# Nanobody design against enterobactin synthase component D

This site on enterobactin synthase component D, from Enterobacterales, asks a binder to handle charge and nonpolar surface side by side. The target's acidic D128, E130 and E172 and basic R63 and K176 share it with aliphatic and aromatic residues such as I140, F168, Y175 and F188. Every structure and outcome here comes from a model's prediction, with nothing measured at the bench.

Target sequence: MFVFTKKLPDGKFMRSHKTGHLIRQPSIGVCEVAFQTSNYRDELFTEHSIPFPEKLFAAVVKRRCEYLCGRLAAQTLLNERQIYAQVAQSAEGAPIWPEGWLGSISHTERCAIAVIAPQNKVYLLGIDIENFNPEALEEIAETIVQESERKRLRESEIDYNTALHIAFSAKESLYKALYPQVRKVFGFDSAIITDINTRNQTFCIQLTYALTPALAAGFQRTGYYQLDTDKVITVIY

Starting nanobody (VHH) sequence: DVQLVESGGGLVQPGGSLRLSCAASESLSSDDKLAWYRQGPGEQRELVAVILEYGRTNYADSVKGRFTISRDNAKNMVYLLMSNLRPEDTAVYYCNRFGKKPWGQGTQVTVSS

Residues are numbered sequentially along each chain, without an antibody numbering scheme. Each design makes one mutation in the nanobody and is compared with the parent, the best design up to that point.

## 1. K33L

K33L, in CDR1, is a large predicted loss. The parent's lysine forms a salt bridge with target E130 and lies against F168, whereas the leucine variant cannot be placed on the target with confidence. Leucine keeps a hydrocarbon chain but gives up the charge, which suggests that pairing with E130 helps anchor the nanobody. K33 stays.

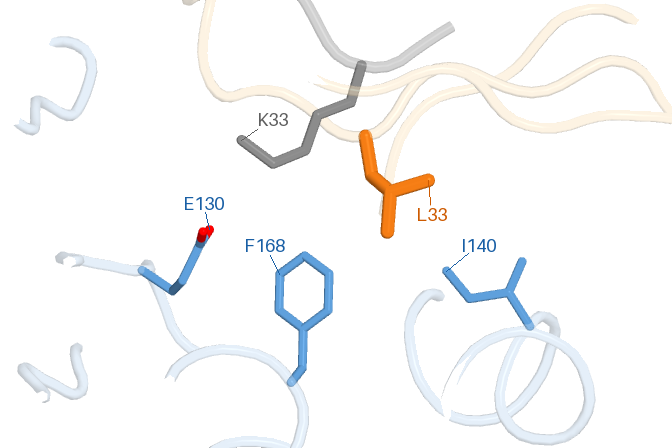
K33L near target E130, I140 and F168, with the old side chain gray, the new one orange and target residues blue. In every panel, a dashed line is a polar contact in that particular model; the text counts only contacts that most of the models share.

## 2. S30R

With S30R in CDR1, the design is inferior by the score. Serine only grazes target Q89, E92 and G93, while arginine hydrogen bonds to Q89 and the G93 backbone. Elsewhere, however, binder S27 and Y54 lose their hydrogen bonds to target A58 and Y175, and Y54 leaves Y179. Accommodating the long, charged side chain may cost more than its new bonds return, and the parent is kept.

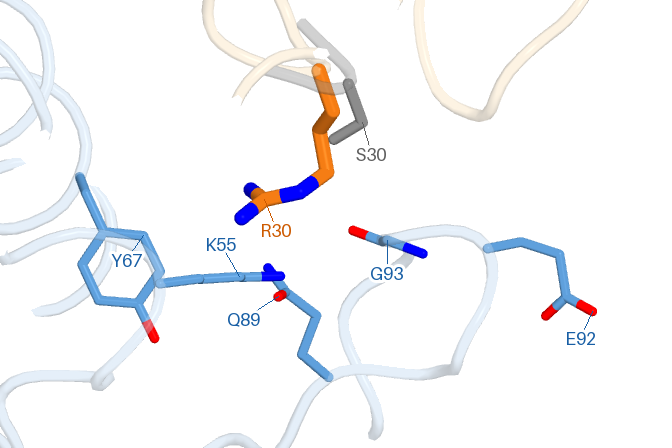
S30R with target K55, Y67, Q89, E92 and G93.

## 3. G55N

G55N in CDR2 leaves the score about level. Glycine is barely within reach of target Y175 and V185, and asparagine adds only a glancing contact with E92. Its amide finds no hydrogen-bond partner on the target, and the mutation is not adopted.

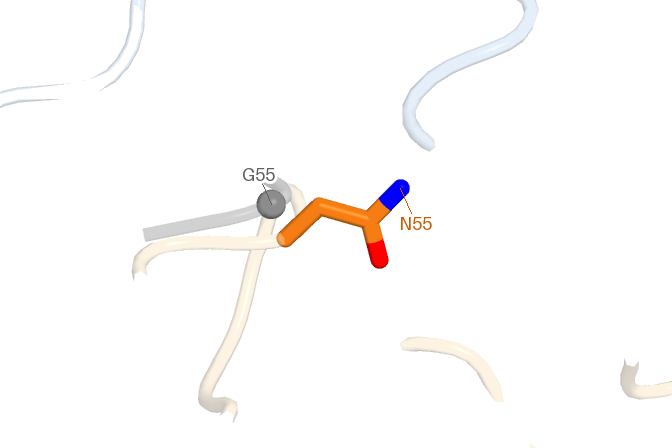
G55N, with no target residue near enough to be drawn.

## 4. K101R

The CDR3 mutation K101R makes no appreciable predicted difference. Either basic side chain forms a salt bridge with target E135, so the two seem interchangeable here. Binder S27 and N58 lose hydrogen bonds to the target backbone without an evident penalty. The parent keeps lysine.

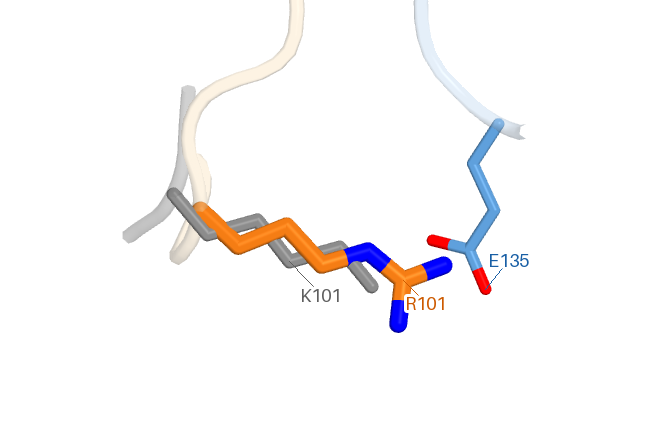
K101R beside target E135.

## 5. R56Q

R56Q, in CDR2, brings a predicted gain. Arginine forms a salt bridge with target E172, hydrogen bonds to the backbones of K171, F186 and G187, and rests against Y175 and F188. Glutamine retains only the Y175 contact. Meanwhile, binder N58 trades its hydrogen bond to target T143 for packing against T143 and G187, and binder F98 exchanges target F168 for A136.

The contacts do not readily explain the gain. Possibly the smaller, neutral side chain is easier to bury or lets its neighbours settle. This design becomes the parent.

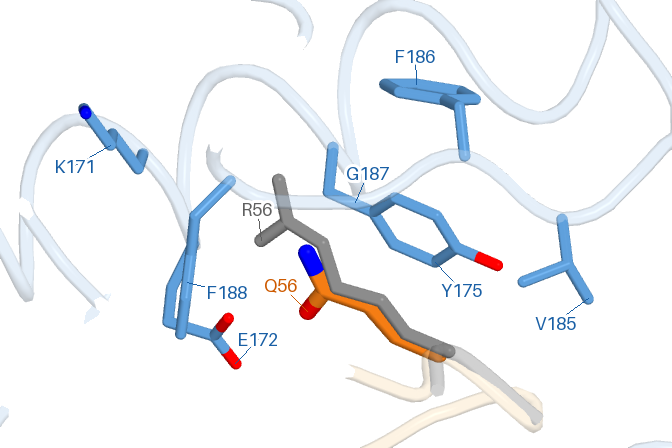
R56Q among target K171, E172, Y175 and V185 to F188.

## 6. G99L

G99L in CDR3 is superior to the parent by the score. Glycine hardly meets target N133 and A136, whereas leucine packs against A136 and its backbone hydrogen bonds to N133. A nonpolar side chain plausibly suits this helix surface by covering what glycine leaves open.

Binder Q56 also gains a hydrogen bond to target E172, and F98 returns to F168. In CDR1, S27 swaps its hydrogen bond to target A58 for packing, S29 leaves R63, and D31 loses its hydrogen bond to H107. G99L is carried forward with R56Q.

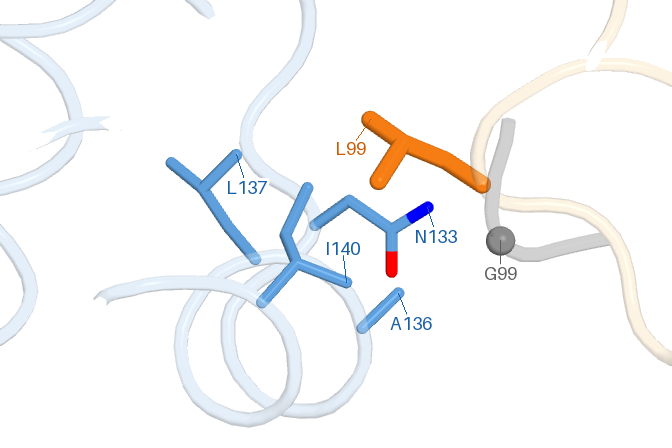
G99L with target N133, A136, L137 and I140.

## 7. E53I

The score is essentially unchanged by E53I in CDR2. Glutamate pairs with target K176 but sits near the like charges of D128 and E172. Isoleucine removes both the attraction and the repulsion, and packs against Y175 and K176 instead. These effects may cancel, and E53 remains.

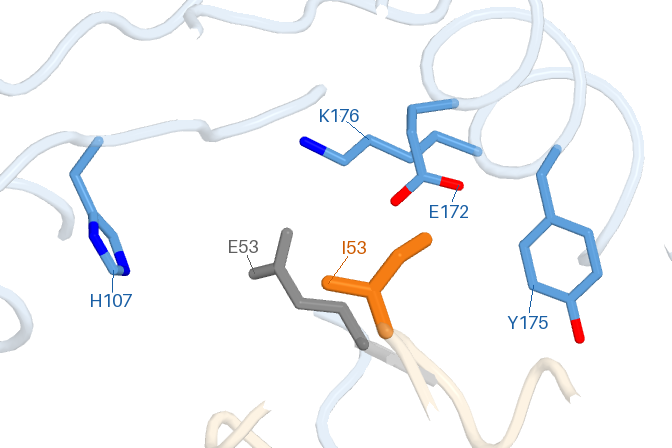
E53I near target H107, E172, Y175 and K176.

## 8. Y54R

A large predicted loss follows Y54R in CDR2. Tyrosine nestles between the target's G93, A94 and P95 on one side and Y175, K176 and Y179 on the other, with a backbone hydrogen bond to Y175. Arginine retains packing against A94 alone, and binder Q56 switches its hydrogen bond from target E172 to the F186 backbone. The broad aromatic ring probably fills this space in a way that a flexible, charged chain cannot. Y54 is retained.

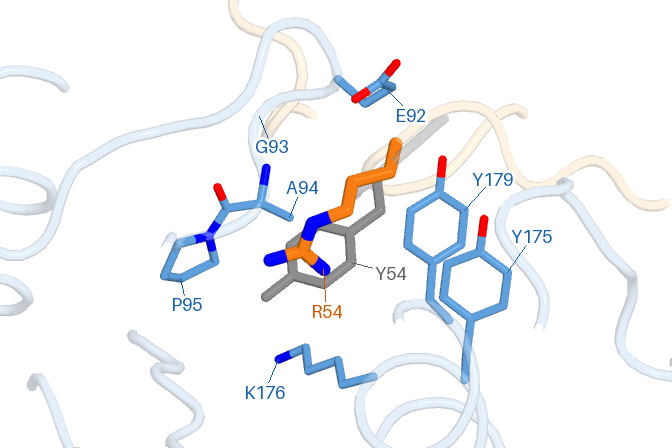
Y54R with target E92 to P95, Y175, K176 and Y179.

## 9. D31Y

D31Y, in CDR1, scores about the same as the parent. Aspartate now only brushes target R63, Q89 and G93, while tyrosine packs against R63, E66, Y67 and H107. Binder Y54 loses contact with target Y179, which may offset the added packing. The mutation is not kept.

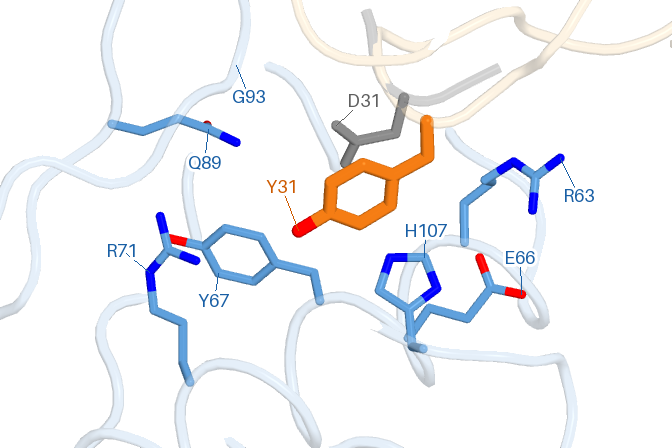
D31Y with target R63, E66, Y67, R71, Q89, G93 and H107.

## 10. L52Y

L52Y in CDR2 is far inferior by the score. Leucine rests against target F188, but tyrosine yields no reliable model of the complex. The larger ring and its hydroxyl may not fit this nonpolar contact, although there is no trustworthy structure to confirm that. Leucine stays.

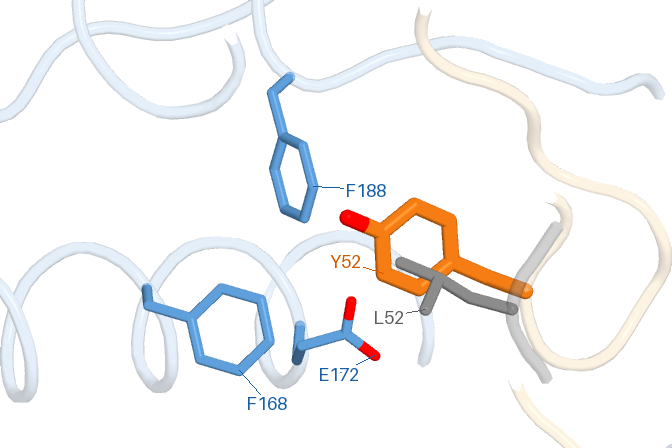
L52Y near target F168, E172 and F188.

## 11. E26D

Shortening a CDR1 side chain with E26D produces neither a clear predicted gain nor a loss. Both acids lie against target V60, so this contact appears to tolerate either length. The parent is unchanged.

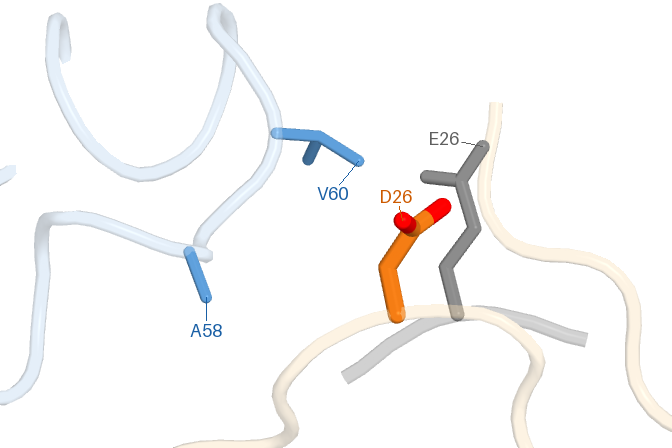
E26D beside target A58 and V60.

## 12. Y59N

Y59N in CDR2 roughly ties with the parent. Tyrosine and asparagine each make only marginal contact with target T143, suggesting that the ring contributes little to the interface. The mutation is set aside.

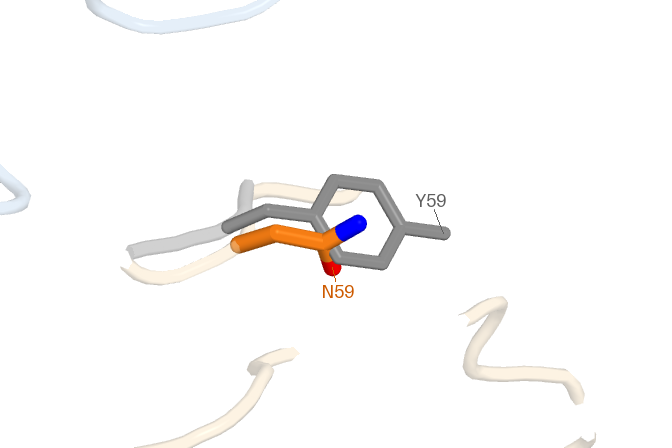
Y59N, where no target residue lies close enough to be shown.

## 13. S30I

S30I in CDR1 gives a predicted gain. In this parent, serine packs against target E92, and isoleucine extends that contact to G93. Binder S29 regains its contact with target R63, and binder E53 now packs against K176.

Arginine also reaches G93 in design 2, but with the loss of contacts elsewhere. A compact nonpolar side chain may cover this stretch without that disturbance, though the two comparisons use different parents. S30I joins R56Q and G99L in the new parent.

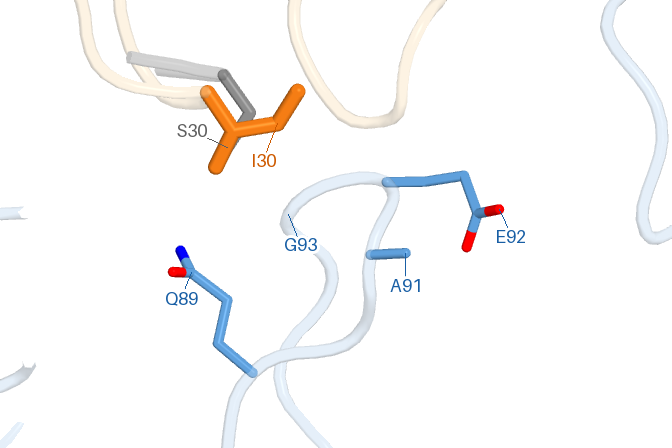
S30I with target Q89, A91, E92 and G93.

## 14. I30L

I30L holds the score roughly steady. Leucine keeps isoleucine's contacts with target E92 and G93 and adds Q89, while binder S29 gains a hydrogen bond to target R63. The tie suggests that aliphatic bulk matters more here than where the chain branches. Isoleucine is kept.

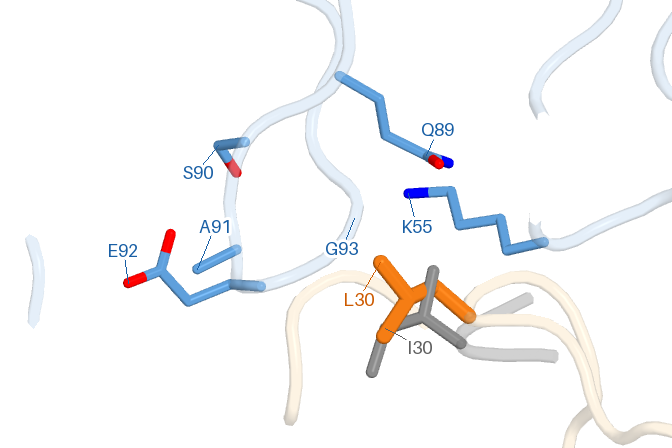
I30L with target K55 and Q89 to G93.

## 15. G55E

For G55E in CDR2, the prediction shows little change. Glycine skims target E92, Y175 and V185, whereas glutamate packs against E92, another acid. As with asparagine, the added side chain forms no hydrogen bond or salt bridge with the target, and glycine remains.

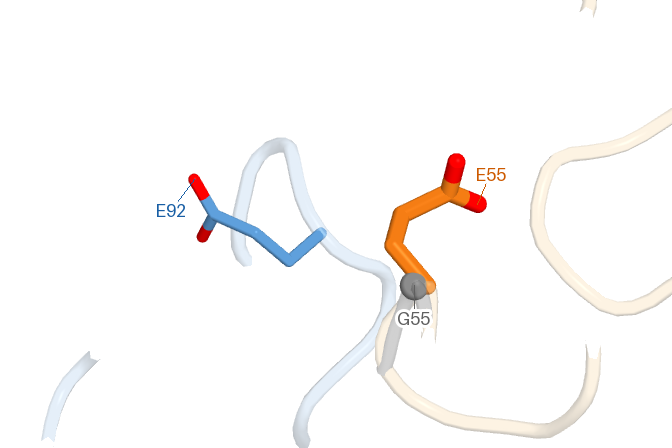
G55E beside target E92.

## The resulting design

The best design is design 13, which carries S30I, R56Q and G99L. It is far superior to the start by the score, and its interface is predicted with confidence.

Final sequence: DVQLVESGGGLVQPGGSLRLSCAASESLSIDDKLAWYRQGPGEQRELVAVILEYGQTNYADSVKGRFTISRDNAKNMVYLLMSNLRPEDTAVYYCNRFLKKPWGQGTQVTVSS

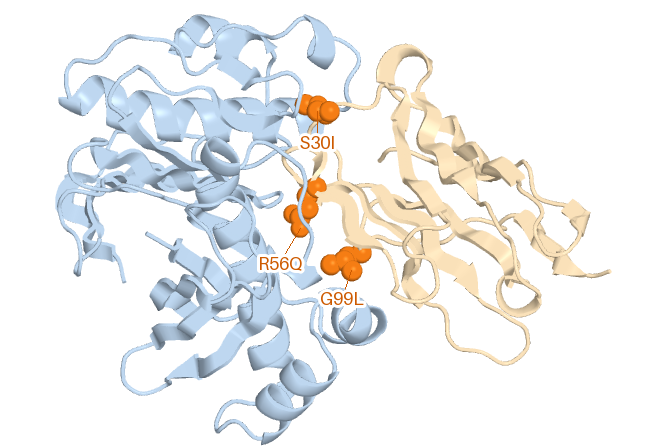
The final complex, with the target pale blue, the binder pale orange and the side chains that differ from the start as orange spheres.

## What the target wants from a binder

The predictions favor keeping binder K33 paired with target E130, L52 against F188, and the Y54 ring between the target's G93 to P95 stretch and the helix bearing Y175. They also favor isoleucine or leucine at binder position 30 against target E92 and G93, leucine at 99 against A136 and I140, and glutamine over arginine at 56, beside E172 and Y175.

The modelled interface also includes binder D32 paired with target R63, L47 against I140 and T143, and F98 against I140 and F168, though no mutation tests these. Binder positions 26, 31, 53, 55, 59 and 101 tolerate the substitutions tried without a clear gain.

The predictions disfavor leucine at 33, tyrosine at 52 and arginine at 30 or 54. They appear to reward side chains that fit while preserving the anchoring contacts, since extra hydrogen bonds or packing alone do not ensure a gain.